# Designing a minibinder for a staphylococcal SMI1/KNR4 protein

Our target is an SMI1/KNR4 family protein from Staphylococcus.

Target sequence: MEFKKFGEMSKEKIKWLEQKYRVTFPNDYKQFLLGNNGGFFNIENMNKVPVDELNDNIYMEVLYGCDTPYDVTNIEYWMDEFESELIEESIIIGNDLSQGFLVLILLEGYEGVYFWDDGHNFESSNDEENTYFIAETFTNFLKKYNINNIDHMRI

Starting binder sequence: RKRLSDLNELGQVVLYLFHFAVDKQFARIARKKGLGSDATFADFTPDETAEVINFYNKLMDQLLA

Computed backbone of the complex, before any changes:
Amino acid sequence: MEFKKFGEMSKEKIKWLEQKYRVTFPNDYKQFLLGNNGGFFNIENMNKVPVDELNDNIYMEVLYGCDTPYDVTNIEYWMDEFESELIEESIIIGNDLSQGFLVLILLEGYEGVYFWDDGHNFESSNDEENTYFIAETFTNFLKKYNINNIDHMRI
Amino acid sequence: RKRLSDLNELGQVVLYLFHFAVDKQFARIARKKGLGSDATFADFTPDETAEVINFYNKLMDQLLA
Repeated sequence: MEFKKFGEMSKEKIKWLEQKYRVTFPNDYKQFLLGNNGGFFNIENMNKVPVDELNDNIYMEVLYGCDTPYDVTNIEYWMDEFESELIEESIIIGNDLSQGFLVLILLEGYEGVYFWDDGHNFESSNDEENTYFIAETFTNFLKKYNINNIDHMRI
Repeated sequence: RKRLSDLNELGQVVLYLFHFAVDKQFARIARKKGLGSDATFADFTPDETAEVINFYNKLMDQLLA
């Protein structure tokens, strides 16, 4: 049982993030932010997420928030460092133990949650092919992640 | 100031995230030099090495404040 939220994000902060990064958050991700402001999973339960395009798994560790106690658990920290390397209308929402990013893509025709292997940790990854589809929505992403152990996540 | 052994569960996760962030900073510099995933600090100039070390120290100041 082991999702540990950072708090709750205000509607005003969500709008501020949307304006700053020129995105419109889907309702399911917005509700997650409102209720949890990000959070982390107990590493001892290392729940894997299958990624068909990798023919492998990732292990979700942290979902980012705003105004959390540390810069590295904030969406803004990672976006300000890496935004120029992302496709338009994308937001970095978290990381995993495979040393890549979880990215929500909102660009028409590409909408979904993706794994971004920016460090080319998989042999198939390169500068042209390093972004792997996971799920069509944030909710579907969480279902692929073994959330049976996540009784307190508020959506 | 805190010691590393005093970190709670969030602090331990954040310490991992700091190493993740440092690895990303290292990789960014290596890519600018045209190097691949097998790069090491031996491939860096003293200034490039200092950039990574200073970045690490900034993160550790937050954790141990």

Every structure and outcome here is a computer prediction, with nothing measured in the lab.

## Trial 1: F55Y+L63V

The binder bearing F55Y+L63V is predicted to perform like the starting design. Both positions sit on its second helix. Binder F55 rests against target Y77, and the hydroxyl of tyrosine turns that contact into a hydrogen bond. At 63, the shorter valine still reaches target Y70. Binder Q25 also picks up a hydrogen bond to target E81, yet we see no net benefit, so the starting design remains the current lead.

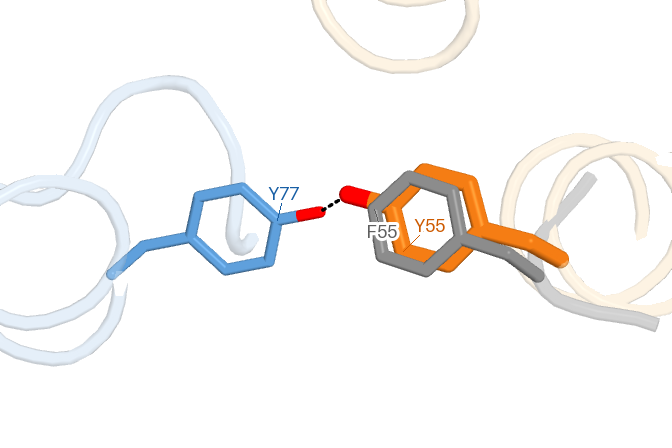
F55Y beside target Y77, with the old side chain in gray, the new one in orange and the target in blue. Dashes in these pictures mark polar contacts in a single prediction; the text goes by what most predictions agree on, which may be fewer bonds.

## Trial 2: F18P+F20Y

If we apply F18P+F20Y, predicted binding goes down. We are now on the binder's first helix, where F18 touches target V72 and F20 nestles among target W78, N95, Q99, G100 and F101. Proline makes no lasting contact, and tyrosine keeps only Q99. Proline tends to disrupt helices, and the added hydroxyl may fit poorly, but this trial cannot divide the blame. We keep neither.

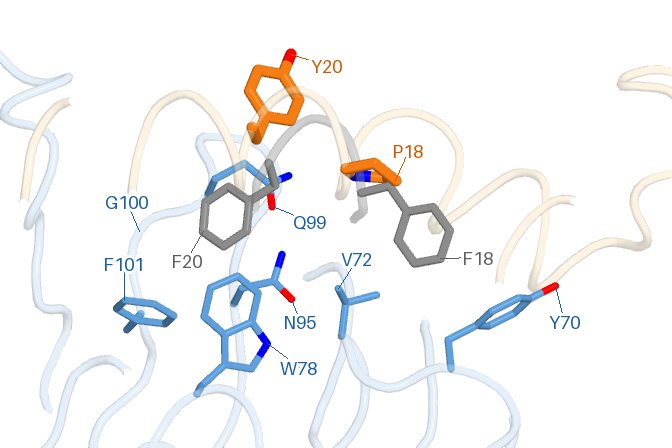
F18P and F20Y with target Y70, V72, W78, Q99 and F101.

## Trial 3: V14I

The model says V14I leaves the interface about as strong as before. Valine and isoleucine are both branched and hydrophobic, and from this spot on the first helix both lean on target Y70. Elsewhere, binder E9 gains contact with target N42, while binder Q62 loses its hydrogen bond to target D71. Valine stays.

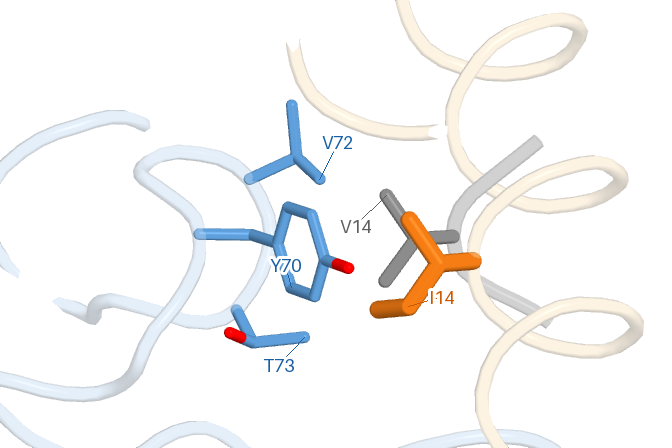
V14I near target Y70, V72 and T73.

## Trial 4: V14F+Q25H

It would seem that V14F+Q25H leaves predicted affinity where it was. The large ring at 14 keeps target Y70 and also reaches F6 and F40. However, binder E9 loses its salt bridge to target K4, and binder L10 comes off target Y70, so gains and losses may cancel. Farther along the helix, histidine at 25 only grazes target Y77 and E81, much as glutamine grazes E81. The current lead stands.

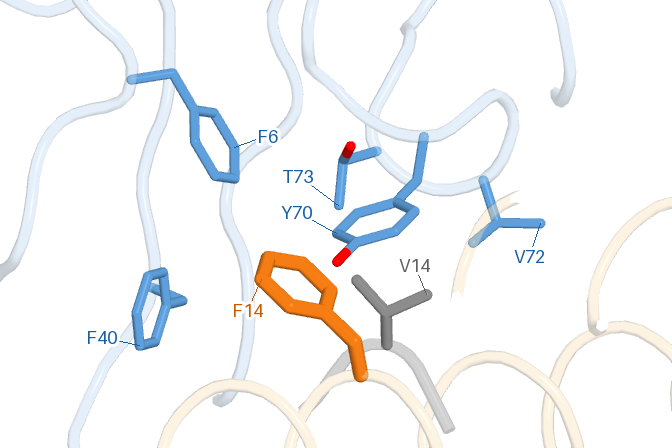
V14F with target F6, F40, Y70, V72 and T73.

## Trial 5: V13L

Per the model, V13L probably does not alter affinity. Valine here on the first helix touches target F40, and the longer leucine extends to M60 and V62 as well. Meanwhile, binder F55 parts from target Y77, which may offset the extra hydrophobic contact. We stay with the starting design.

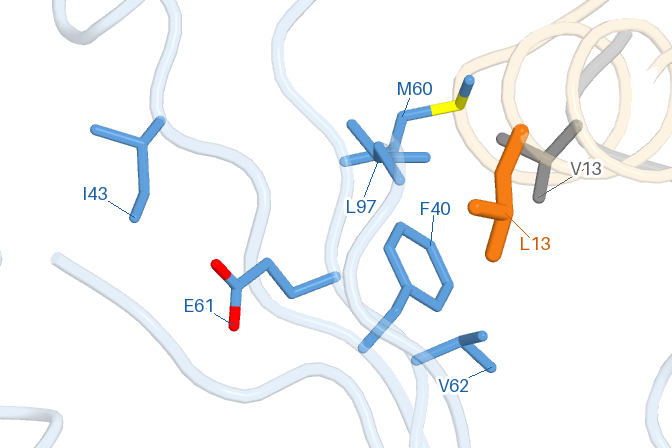
V13L among target F40, M60, V62 and their neighbors.

## Trial 6: F20M

The thing to know about F20M is that it strengthens the predicted interaction. Methionine keeps the ring's contacts with target W78, N95, Q99 and F101, giving up G100. Binder A21 now meets target Y77, although other contacts disappear, including the salt bridge from binder R31 to target E85.

So why the improvement? The contacts alone do not tell us. Perhaps a flexible hydrophobic chain settles between the target's aromatic rings more comfortably than a rigid ring does. The F20M design becomes the current lead.

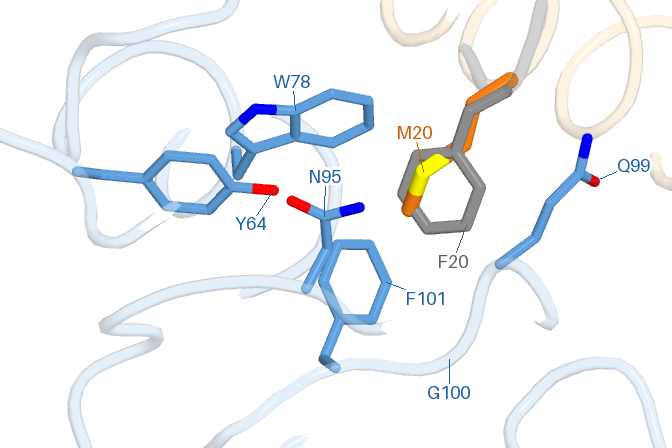
F20M among target W78, N95, Q99, G100 and F101.

## Trial 7: K24L

The binder bearing K24L is predicted to underperform the current lead. Consider how much this lysine does from the first helix. Its carbon chain lies against target F82 and F101, while its charged tip forms a hydrogen bond to the backbone of Q99 and a salt bridge with D118. Leucine retains only F82. The site appears to need both reach and a polar tip, so lysine stays.

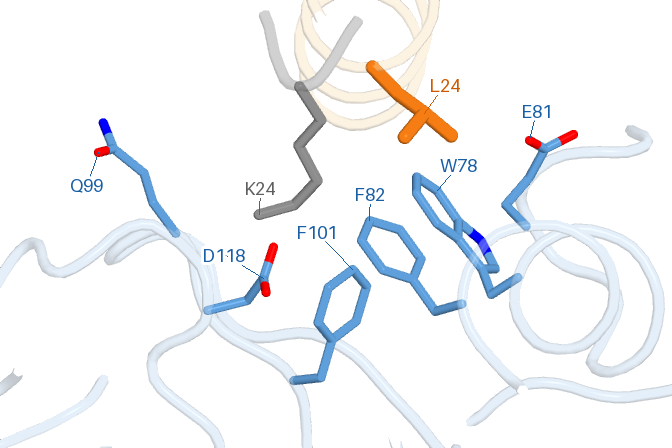
K24L with target F82, Q99, F101 and D118.

## Trial 8: M20Y

If we apply M20Y, binding is expected to fall sharply. Tyrosine still touches target W78, Q99 and F101, and even adds a hydrogen bond to the Q99 backbone. But it loses target N95, and binder D23 loses its own hydrogen bond to Q99. Taken with the earlier variants, this suggests a snug pocket that accepts phenylalanine, prefers methionine and struggles with a ring lengthened by a hydroxyl. We keep methionine.

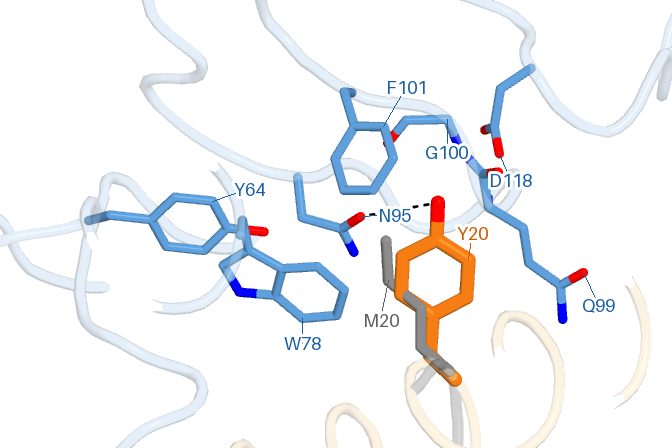
M20Y among target W78, N95, Q99 and F101.

## Trial 9: V14L

The model says V14L weakens the interface. Leucine touches target Y70 just as valine does, but binder L10 and L63 both lose that ring, and binder E9 loses a hydrogen bond to target N42. Size alone is an unlikely cause, since the starting design tolerates isoleucine and, alongside Q25H, phenylalanine. Leucine's particular shape may unsettle the shared packing around Y70. We set it aside.

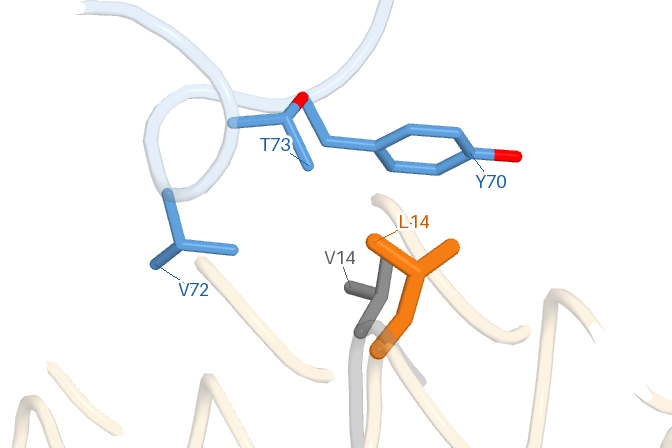
V14L near target Y70, V72 and T73.

## Trial 10: L63M

It would seem that L63M leaves computed affinity lower. Near the end of the second helix, leucine sits against target Y70, whereas methionine hardly brushes it. A branched side chain may hold this contact better, which also fits valine keeping it in the first trial. Leucine stays.

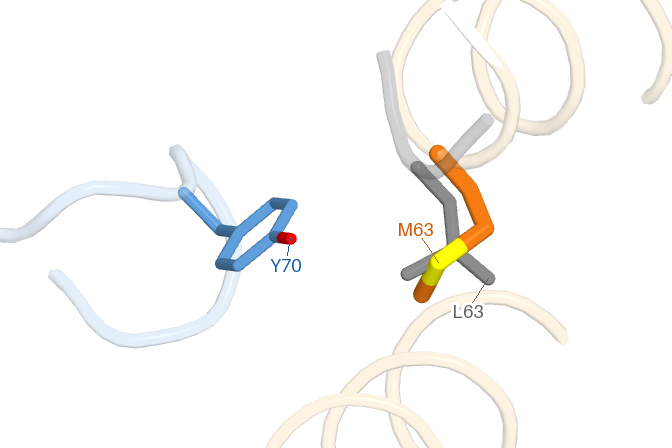
L63M beside target Y70.

## Trial 11: A21E

Per the model, A21E probably lowers affinity a great deal. The small alanine on the first helix touches target Y77, and glutamate reaches W78 too. But it brings a negative charge against those rings and close to target E81, and binder L17 loses target V62. Repulsion and the cost of partly burying a charge are plausible causes. We drop the substitution.

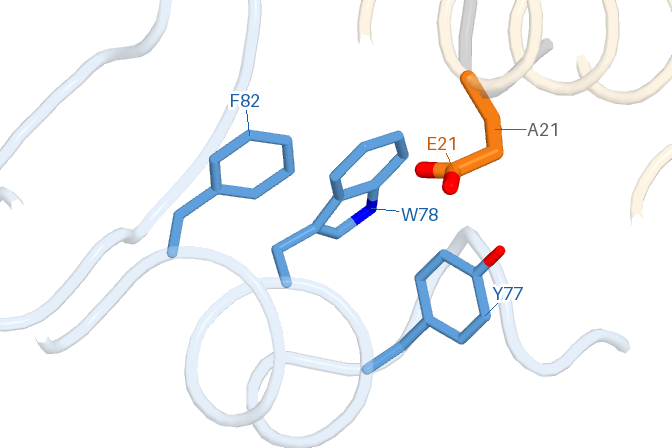
A21E with target Y77, W78 and F82.

## Trial 12: A21I

The thing to know about A21I is that it strengthens the modelled interaction. Where alanine meets only target Y77, isoleucine spans Y77, W78 and F82. Nearby, binder D23 settles against target Q99, and binder Q25 gains a hydrogen bond to target E81. This aromatic patch seems to welcome a nonpolar side chain of sufficient reach. A21I joins F20M in the current lead.

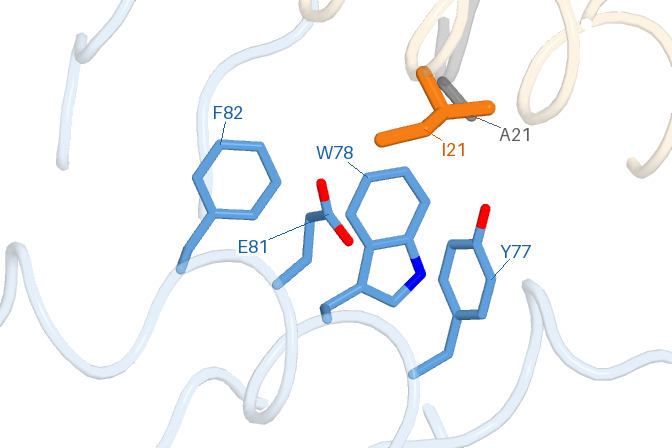
A21I with target Y77, W78, E81 and F82.

## Trial 13: E9G

The binder bearing E9G falls short of the current lead in the prediction. Early in the first helix, glutamate forms a salt bridge with target K4 and lies along F40 and I43. Glycine loses the bridge and scarcely touches the other two, and binder L17 slips off target V62. Glycine may also loosen the helix itself. We keep glutamate.

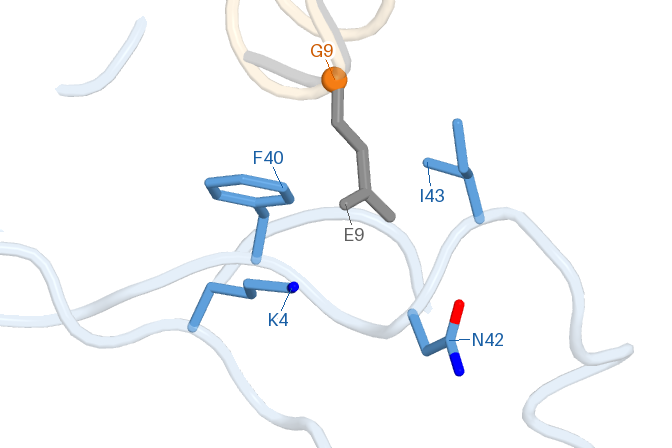
E9G near target K4, F40, N42 and I43.

## Trial 14: Y16R

If we apply Y16R, predicted binding stays flat. Tyrosine, on the first helix, contacts target E61 and L97 and donates a hydrogen bond to the L97 backbone. Arginine leaves L97, lies against target I43 and E61, and forms a salt bridge with E61, while binder V13 loses touch with that glutamate. It looks like an even trade, and the current lead is unchanged.

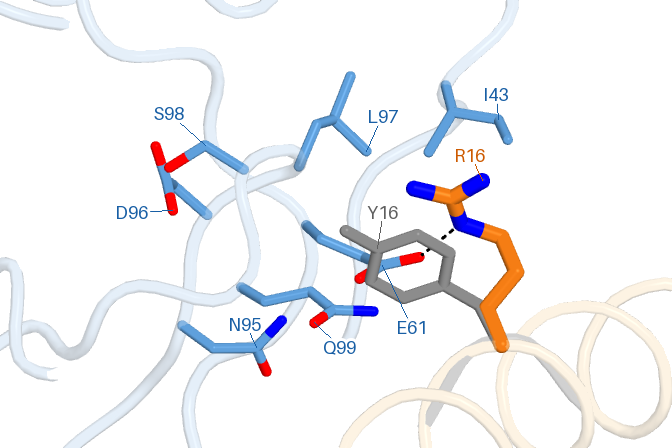
Y16R with target I43, E61, L97 and their neighbors.

## Trial 15: I21V

The model says I21V greatly weakens the interface. Valine is just one carbon smaller, and it keeps target Y77 and W78 but no longer reaches F82. Like alanine, it may underfill the patch, though that lost contact hardly explains so large a drop. Isoleucine stays.

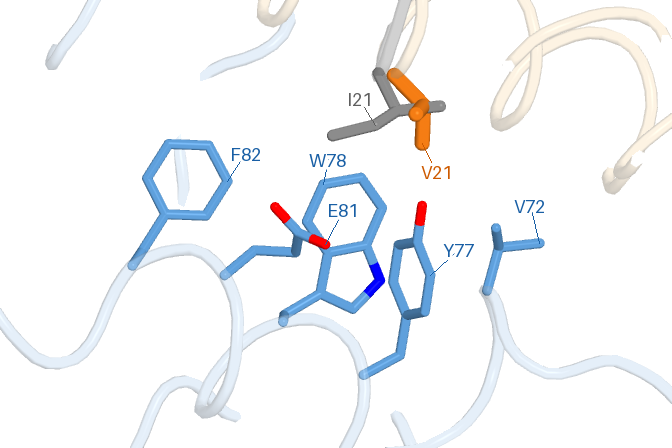
I21V with target V72, Y77, W78, E81 and F82.

## Trial 16: R28K

It would seem that R28K leaves predicted affinity unchanged. From this later turn of the first helix, either side chain forms a salt bridge with target E81 and rests on F82. Arginine's hydrogen bond to the E81 backbone is lost, apparently at little cost while the positive charge remains. The current lead keeps arginine.

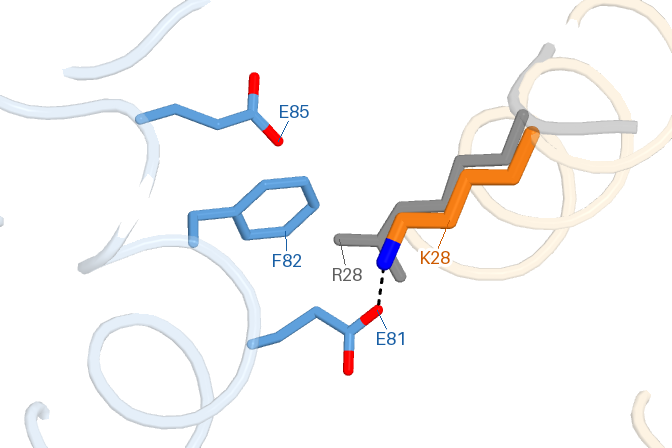
R28K beside target E81, F82 and E85.

## Trial 17: Y16R+Q25R

Per the model, Y16R+Q25R probably boosts affinity. Binder R16 again trades target L97 for a salt bridge with E61. At 25, arginine replaces glutamine's hydrogen bond to target E81 with a salt bridge. Binder K24 gains packing against target Q99, while binder V13 loses target E61 and binder I21 loses target F82, so that last contact is apparently dispensable here.

Because Y16R alone makes no clear difference to the same design, the gain points to Q25R, either by itself or in partnership with R16. We carry both forward.

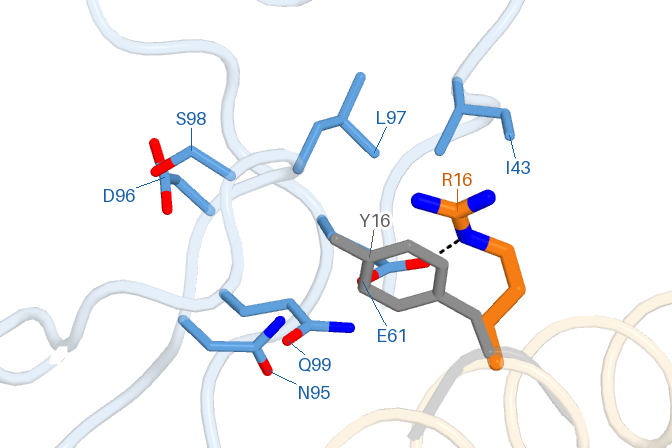
Y16R near target I43, E61, N95, L97 and Q99.

## The resulting design

The best design overall carries Y16R+F20M+A21I+Q25R. It is predicted to bind far better than the starting design, and the model is confident in its interface.

Final binder sequence: RKRLSDLNELGQVVLRLFHMIVDKRFARIARKKGLGSDATFADFTPDETAEVINFYNKLMDQLLA

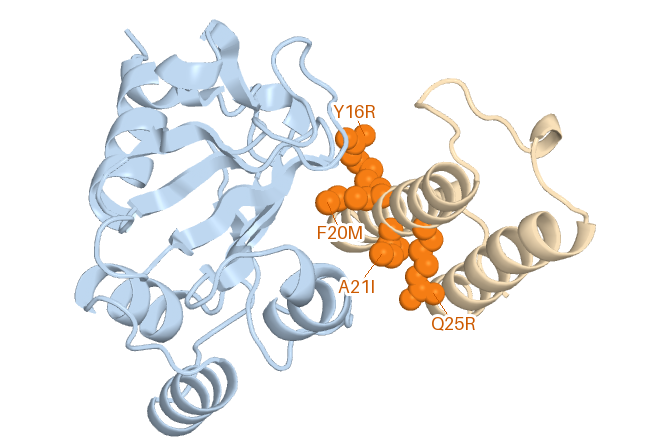
The whole final complex, with the target in pale blue, the binder in pale orange and the side chains that differ from the start as orange spheres.

## What this target wants from a binder

So what do we take away? The predictions favor an interface carried mainly by the first helix, with a closely fitted hydrophobic center. That means flexible methionine at binder position 20, against target W78 and F101, and isoleucine at 21, against Y77 and W78. Alongside, binder L17 and F18 cover target V72, V13 covers target F40, and L10, V14 and L63 share target Y70.

Around that center, the predictions favor complementary charges. Binder E9 pairs with target K4, and binder K24 with target D118, and the replacements tried for each lower predicted binding. Binder arginines at 16, 25, 28 and 31 face the target's acidic E61, E81, E85 and D127, with lysine serving about as well at 28.

The predictions argue most strongly against tyrosine at 20 and glutamate or valine at 21. They also disfavor glycine at 9, leucine at 14 or 24, and methionine at 63, while proline at 18 is suspect but never tested alone. And an extra hydrogen bond or a larger side chain is no guarantee of a predicted gain, so always check what happens to the neighboring contacts.